# Reading a nanobody interface on ribosomal protein eL22

The target is eukaryotic large ribosomal subunit protein eL22: MAPVKKLVAKGGKKKKQVLKFTLDCTHPVEDGIMDAANFEQFLQERIKVNGKAGNLGGGVVTIERSKSKITVTSEVPFSKRYLKYLTKKYLKKNNLRDWLCVVANSKESYELRYFQINQDEEEEEDED

The starting binder is a 112-residue nanobody: EVQLVESGGGLVQAGGSLRLSCVASGISVRRAFLAWYRQPPGNERDWVATIWYSLTTSADSVKGRFTVSRDNAKNTLYLQMNSLEPEDTATYYCWDRDNKIWGQGTLVTVSS

Predicted starting complex, target first:
């Protein structure tokens, strides 16, 4: 038993992963149309752990904000898509869905970007 | 040379209305990302409202009371302020994001 006791460690320890995702809100926050602290609080209130929202699972999920970037760290399973879903809900609540889209920068990050508007049509209207 | 010139500020009673203008030169307001900010006495400049193409958005504190708009023919940005409150007292600035140019500001004083 003793020589293979590390087998016990292997089975029970694999689930000890920490997930970290970031949301870069620099553009809309610097432009004044989005409040990063308000968004941070929205996430704190809406993230569910074991079906319960509002307490971040008693601390197994943490949210940190550095300037205009939000970092969500989780000791339990937490999907990047869930974070995108909540971000889209925030944008809709704040009437920003027509302004901003949620774009993946990496496997572990999102950025809020403005939609691209077709400027050629506006130049044609400028023909007087 | 991009230039923004605000006007229309003044003294108004609480509950009243006022329309601010921001005349632009060197840019077309039709395509510009333009915003109104305000600076209450002794405080930092706060965002009020933004217009970009056909999209508008405003701060929660003024939503429903202030409306941003533009007149492309006059190359002018407007801020219609209704139901004014004493806390709306501030110098109001218009701002062009892409050129990072501020206007000189127009003072609005709302009295009780």
């Amino acid at each position: 038993m003793a020589p293979v006791k590390k087998l016990v460690a292997k089975g029970g320890k694999k689930k000890k992963q920490v997930l970290k995702f970031t949301l870069d809100c620099t553009h809309p926050v610097e432009d004044g149309i989005m409040d990063a602290a308000n968004f941070e609080q929205f996430l704190q209130e809406r993230i569910k752990v074991n079906g319960k929202a509002g307490n971040l699972g008693g601390g197994v999920v943490t949210i940190e904000r550095s300037k205009s970037k939000i970092t969500v760290t989780s000791e339990v399973p937490f999907s990047k898509r869930y974070l995108k879903y909540l971000t889209k809900k925030y944008l809709k609540k704040n009437n920003l869905r027509d302004w901003l889209c949620v774009v993946a920068n990496s496997k572990e990050s999102y950025e809020l970007r403005y939609f691209q508007i077709n400027q050629d049509e506006e130049e044609e209207e400028d023909e007087d | 040379e991009v230039q923004l010139v605000e006007s229309g500020g003044g003294l108004v009673q609480a509950g009243g209305s006022l329309r601010l203008s921001c005349v632009a030169s060197g840019i077309s307001v039709r395509r510009a990302f333009l915003a109104w900010y305000r600076q209450p006495p002794g405080n930092e400049r706060d965002w009020v409202a933004t217009i970009w193409y056909s999209l508008t958005t405003s701060a929660d504190s003024v939503k429903g009371r202030f409306t941003v708009s533009r007149d492309n023919a006059k190359n002018t940005l407007y801020l219609q302020m209704n139901s004014l409150e004493p806390e709306d007292t501030a110098t109001y600035y218009c701002w062009d994001r892409d050129n990072k140019i501020w206007g000189q500001g127009t003072l609005v004083t709302v009295s009780s």

The site combines helix residues His27, Asp31 and Ile117 of the target, strand residue Tyr114, and loop residues that include Gly32, Ile33, Leu96, Asp98, Trp99 and Phe115. In the starting complex, the binder's CDR2 gathers around target Trp99, with Phe33 of CDR1 alongside. Arg97 of CDR3 forms a salt bridge with target Asp31. The framework takes part too: Tyr37 hydrogen-bonds to the backbone of Asp31, and Trp47 rests on target Gly32 and Ile33.

All structures and binding changes here are computed by a predictive model, and none is measured. Numbering runs sequentially along each chain, without an antibody numbering scheme. Mutations are always in the binder, and each candidate is built from and compared with the template, meaning the best design so far.

## Around target Trp99

The first candidate carries Thr56→Asp in CDR2, where the threonine only grazes target Trp99. Predicted affinity is compromised, and the starting design remains the template. The model cannot place this variant on the target with confidence. One possibility is that a negative charge is unwelcome near a site containing Asp98, but so faint an original contact does little to explain the result.

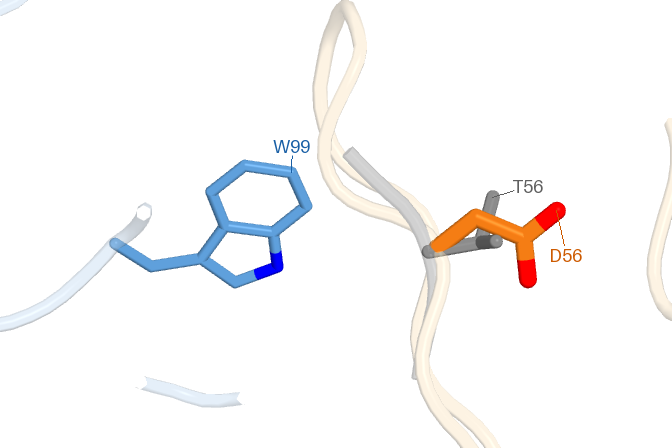
Thr56→Asp beside target Trp99, with the old side chain in gray, the new one in orange and the target in blue. In every panel, a dashed line is a polar contact in that particular model; the description keeps to bonds found in a majority of the models.

Phe33→Asp changes a CDR1 ring that lies against target Asp31, Trp99 and Tyr114. This candidate is probably looser than the template and is set aside. Again no reliable pose emerges. Aspartate offers little surface to two aromatic neighbours and would bring like charges together near Asp31, and either effect could contribute.

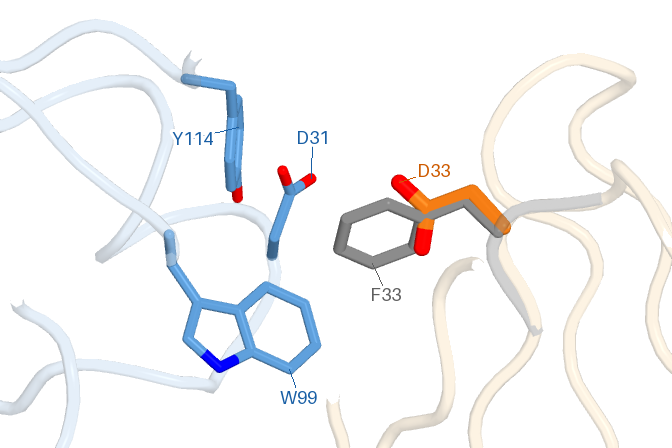
Phe33→Asp, laid onto the earlier design's pose, with target Asp31, Trp99 and Tyr114.

Thr57→Leu alters a CDR2 residue that touches target Ile33 and Trp99. With this mutation, the modelled complex seems more tightly bound, and the candidate becomes the template. Leucine meets the same two residues, and in later models it also reaches target Leu96. Exchanging a small, partly polar side chain for a larger hydrocarbon probably fills this greasy patch better.

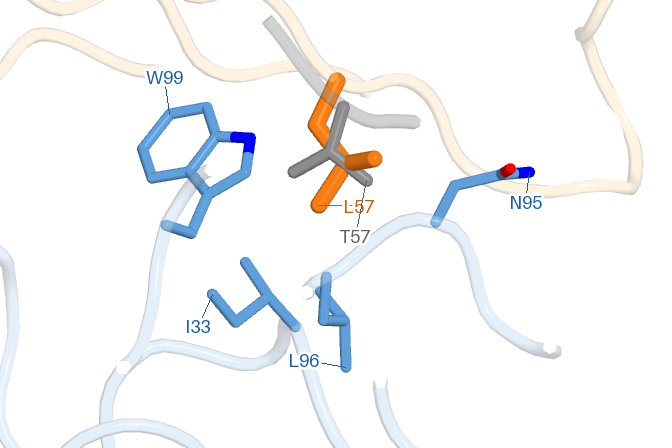
Thr57→Leu with target Ile33, Asn95, Leu96 and Trp99.

## CDR1, CDR3 and the target helices

Phe33→Ile/Arg97→Thr changes two loops at once. In the current template, Phe33 contacts target Trp99 and Tyr114, while Arg97 lies along Asp31 and Tyr114 and makes the salt bridge to Asp31. The pair is predicted to make the nanobody bind far worse, so it is dropped. No dependable pose is found. Threonine cannot replace arginine's charge or reach, and isoleucine lacks the flat face of a ring, but this candidate cannot tell us how the cost is divided.

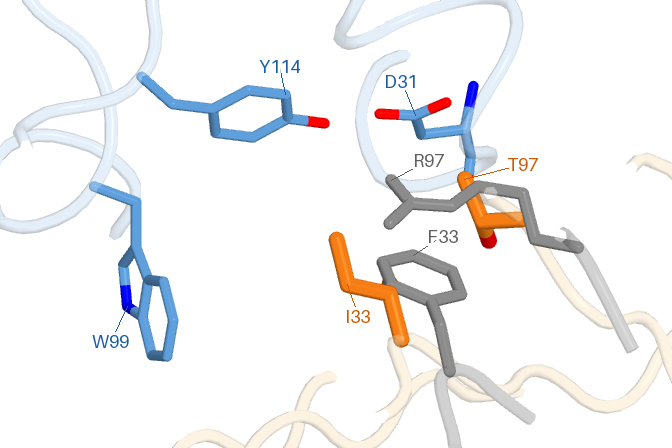
Phe33→Ile/Arg97→Thr with target Asp31, Trp99 and Tyr114.

Arg31→Asn replaces a CDR1 residue that has no lasting contact with the target. With asparagine in place, predicted binding rises, and the mutation joins Leu57 in the template. The new side chain makes no steady contact either, so the contacts leave the gain unexplained. An indirect effect on loop shape or overall charge is conceivable.

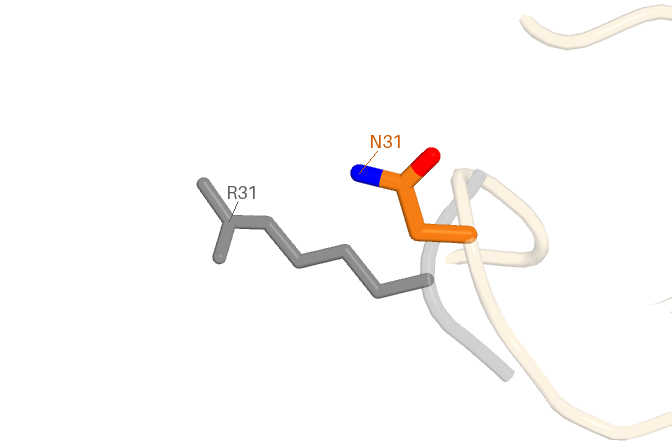
Arg31→Asn, with the old binder laid onto the new pose and no target residue close enough to be drawn.

Tyr53→Ser/Arg97→Leu removes a CDR2 ring that leans on target Ile117, along with the arginine paired with target Asp31. Predicted affinity is severely compromised, and the template stands. The position of the variant on the target is uncertain. Both candidates lacking Arg97 thus fare very badly, which suggests that the salt bridge matters. Each carries a second mutation, however, and here the lost cover over Ile117 could also be responsible.

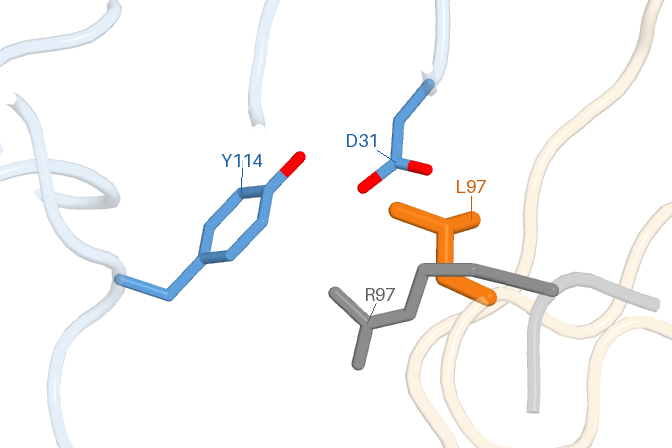
The Arg97→Leu mutation with target Asp31 and Tyr114.

## CDR2 and the target's loop backbone

Trp52→Arg/Leu55→Lys exchanges two hydrophobic CDR2 residues for positively charged ones. Trp52 touches target Trp99, Tyr114 and Ile117, and Leu55 sits against Asp98 and Trp99. The candidate is probably tighter than the template, and both mutations are carried forward.

Arg52 keeps contact with Trp99 and hydrogen-bonds to the backbone of target Phe115. Lys55 keeps both of leucine's neighbours and adds a hydrogen bond to the backbone of Asp98. Long basic side chains may suit this spot because their carbon stems can lie along a ring while their tips reach backbone oxygens. Neither mutation is tested alone, so the credit is shared.

Contacts shift elsewhere as well. Binder Tyr37 now presses against target Asp31, and Arg97 gains a hydrogen bond to target His27. Meanwhile, binder Phe33 and Trp95 lose touch with Asp31, and binder Thr50 with target Ile33.

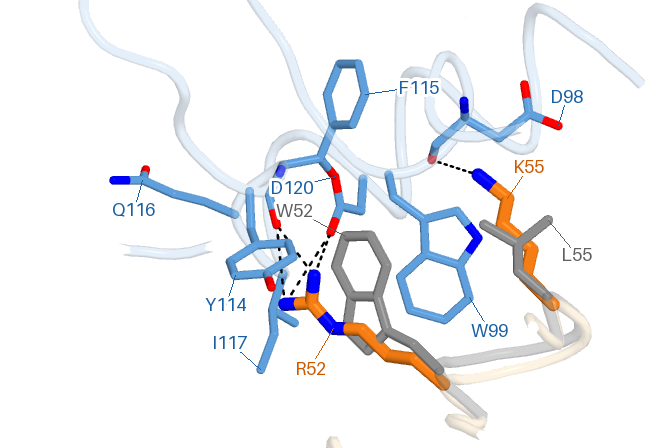
Trp52→Arg/Leu55→Lys, with the old binder laid onto the new pose, among target residues including Asp98, Trp99, Phe115 and Ile117.

Arg52→Trp/Leu57→Thr restores two starting residues. It gives up the arginine that spans target Trp99 and the Phe115 backbone, and the leucine that covers target Ile33, Leu96 and Trp99. The modelled complex seems much more loosely bound, so Arg52 and Leu57 stay.

Trp52 meets Trp99 and Tyr114 without the backbone bond, and Thr57 does not reach Leu96. Binder Phe33 and Thr50 recover their old contacts, while Tyr37's side-on contact with Asp31 and Arg97's bond to His27 disappear. The earlier comparison of threonine and leucine suggests that position 57 explains some of the loss, and position 52 may add to it.

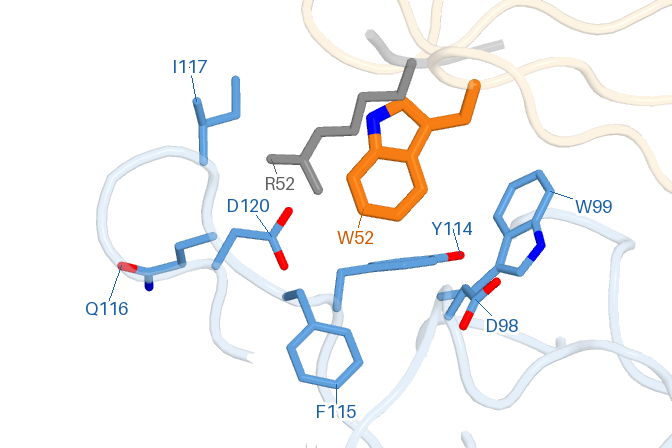
The Arg52→Trp mutation among target residues including Trp99, Tyr114, Phe115 and Ile117.

## The aromatic pair and the neighbouring CDR2 surface

Phe33→Met returns to the binder ring that contacts target Trp99 and Tyr114. The mutation is predicted to make the nanobody bind about as well as before, and the template keeps phenylalanine. Methionine touches both aromatic residues. Its flexible chain and polarizable sulfur can probably follow their surfaces well enough to stand in for a ring.

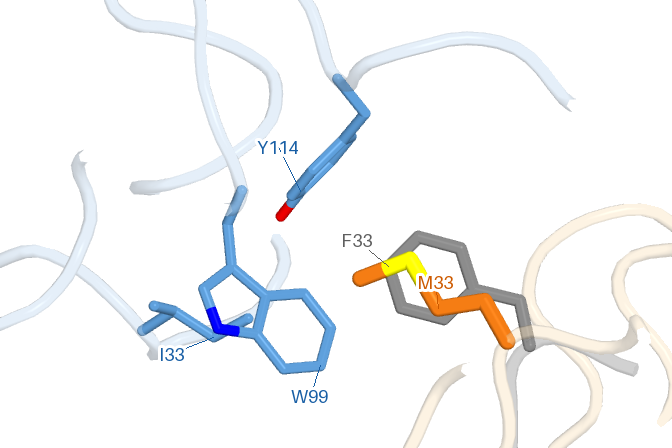
Phe33→Met with target Ile33, Trp99 and Tyr114.

Phe33→Leu puts a branched side chain in the same place against target Trp99 and Tyr114. With leucine there, predicted binding falls, and the candidate is not kept. Both contacts persist, and binder Asn31 even gains one with target Ile117. Leucine's shorter, forked shape may fit the rings less closely than phenylalanine or methionine does. Touching the same neighbours need not mean fitting them equally well.

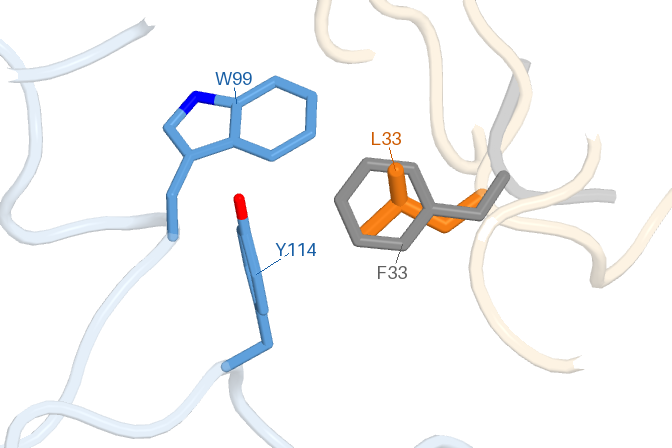
Phe33→Leu with target Trp99 and Tyr114.

Arg52→Trp/Leu57→Arg again replaces the arginine bonded to the target's Phe115 backbone, this time also placing a charge where leucine covers target Ile33, Leu96 and Trp99. Predicted affinity is greatly compromised, and the template is unchanged. Trp52 touches Trp99 and Phe115 but makes no hydrogen bond. Arg57 retains leucine's three neighbours and bonds to the backbone of target Asn94. That new bond may be too little to offset the one lost at position 52 and the cost of holding a charged group by a hydrophobic patch.

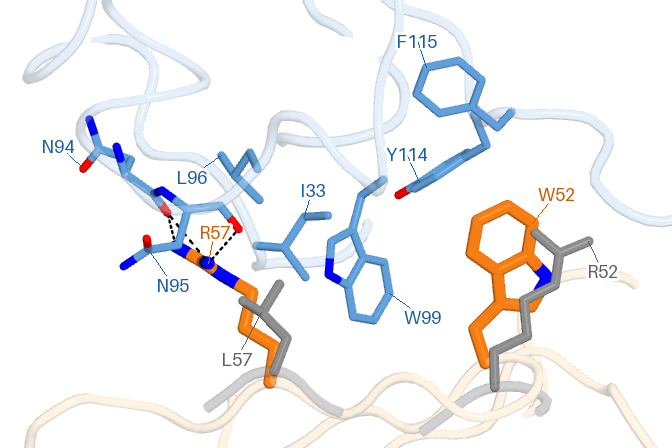
Arg52→Trp/Leu57→Arg among target residues including Ile33, Asn94, Leu96, Trp99 and Phe115.

Phe33→Met/Ser58→Asp combines replacement of the ring facing target Trp99 and Tyr114 with a change at a CDR2 serine that has no regular target partner. The candidate is probably indistinguishable from the template, which is retained. Met33 again contacts both rings, and Asp58 finds no steady partner. Binder Lys55 gains a salt bridge with target Asp98, yet no predicted benefit follows, perhaps because exposed ion pairs often contribute little.

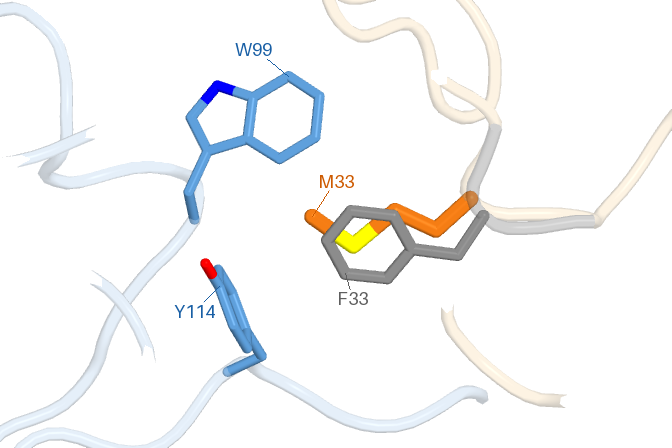
The Phe33→Met mutation with target Trp99 and Tyr114.

Ser58→Asp alone changes only that serine at the edge of the interface. The modelled complex seems about as tightly bound, and serine stays in the template. Aspartate makes no consistent target contact, so its charge is probably accommodated by solvent. Compare the earlier Thr56→Asp: the same residue can have different effects just two positions apart.

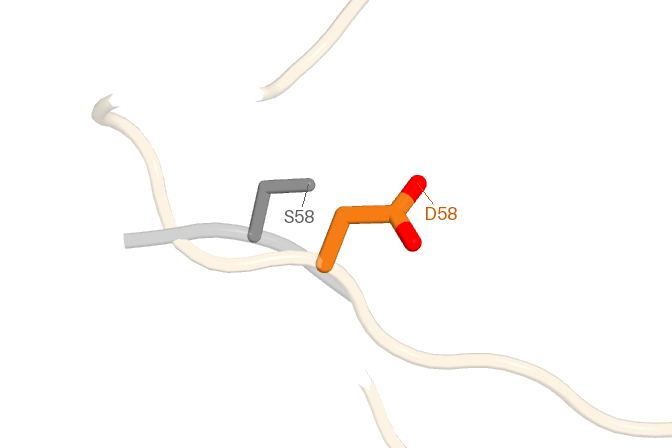
Ser58→Asp, with no target residue near enough to be drawn.

## The Ile33, Leu96 and Trp99 patch and its borders

Lys55→Leu/Leu57→Arg moves a positive charge along CDR2. Lys55 lies against target Asp98 and Trp99 and bonds to the Asp98 backbone, while Leu57 covers target Ile33, Leu96 and Trp99. The exchange is predicted to make the nanobody bind far worse and is not adopted.

Leu55 keeps both neighbours but cannot make the hydrogen bond. Arg57 stays on the patch and bonds to the backbones of target Ile33 and Asn94. Across the interface, binder Tyr37 loses both its hydrogen bond and its close contact with target Asp31. Where the charge sits seems to matter, although the two mutations cannot be separated.

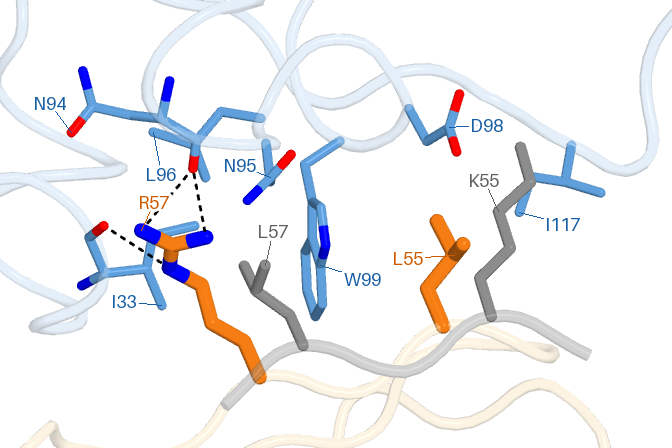
Lys55→Leu/Leu57→Arg among target residues including Ile33, Asn94, Leu96, Asp98 and Trp99.

Ile51→Leu/Leu57→Gln changes a CDR2 isoleucine that just brushes target Trp99, together with the leucine on the hydrophobic patch. With both in place, predicted binding falls steeply, and the template holds. Leu51 has no stable target contact. Gln57 bonds to the backbones of target Asn94 and Asn95 and still touches Leu96 and Trp99, but it loses target Ile33. Binder Tyr37 also stops pressing against Asp31. Added hydrogen bonds at position 57 once more accompany a loss, consistent with a preference for hydrocarbon there, though Leu51 could also disturb the loop.

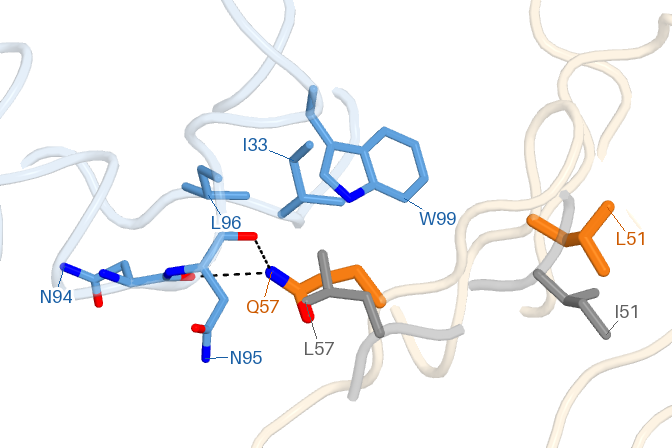
Ile51→Leu/Leu57→Gln with target Ile33, Asn94, Asn95, Leu96 and Trp99.

Phe33→Val shortens the CDR1 side chain that meets target Trp99 and Tyr114. Predicted affinity is heavily compromised, so phenylalanine remains. The model settles on no trustworthy pose. Valine is probably too short to span the two rings, which fits methionine being tolerated and leucine falling in between.

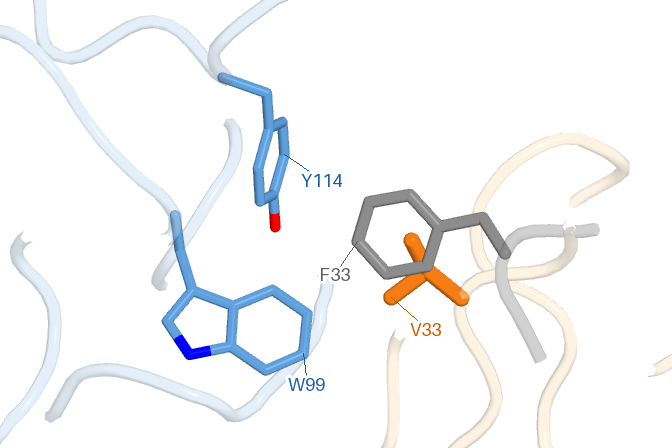
Phe33→Val with target Trp99 and Tyr114.

## The complete interface

The best design overall carries Arg31→Asn/Trp52→Arg/Leu55→Lys/Thr57→Leu. It is predicted to bind far better than the start, with moderate confidence in the modelled interface.

Its sequence is: EVQLVESGGGLVQAGGSLRLSCVASGISVRNAFLAWYRQPPGNERDWVATIRYSKTLSADSVKGRFTVSRDNAKNTLYLQMNSLEPEDTATYYCWDRDNKIWGQGTLVTVSS

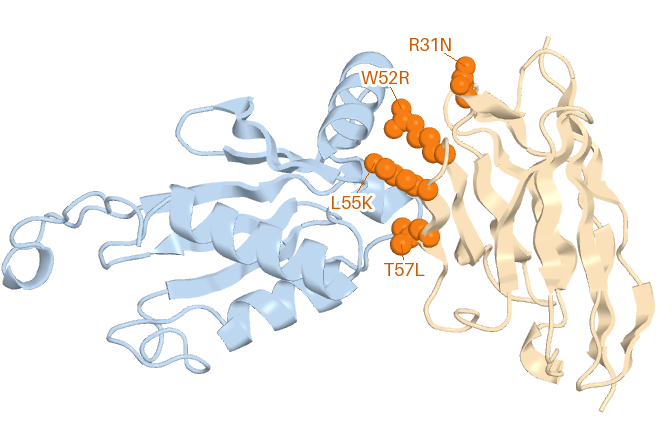
The whole final complex, with the target in pale blue, the binder in pale orange and the side chains that differ from the start as orange spheres.

The predictions favor a binder that surrounds target Trp99. Binder position 33 needs a long nonpolar side chain against Trp99 and Tyr114, either phenylalanine or methionine. Position 57 does best with leucine on target Ile33, Leu96 and Trp99. Arg52 and Lys55 are favored as a pair, lying along Trp99 and bonding to the backbones of Phe115 and Asp98. Asn31 is preferred for reasons the contacts do not reveal.

Arg97 looks worth preserving for its links to target Asp31 and His27, as does Tyr53 on Ile117, although neither is changed alone. Framework Tyr37 and Trp47, along with Thr50 of CDR2, complete the modelled interface and are untested.

The predictions argue against short, branched or acidic residues at binder position 33 and against aspartate at 56, while aspartate at 58 is tolerated. They also caution against polar or charged replacements for Leu57, even those that add hydrogen bonds, although arginine and glutamine appear there only alongside other mutations.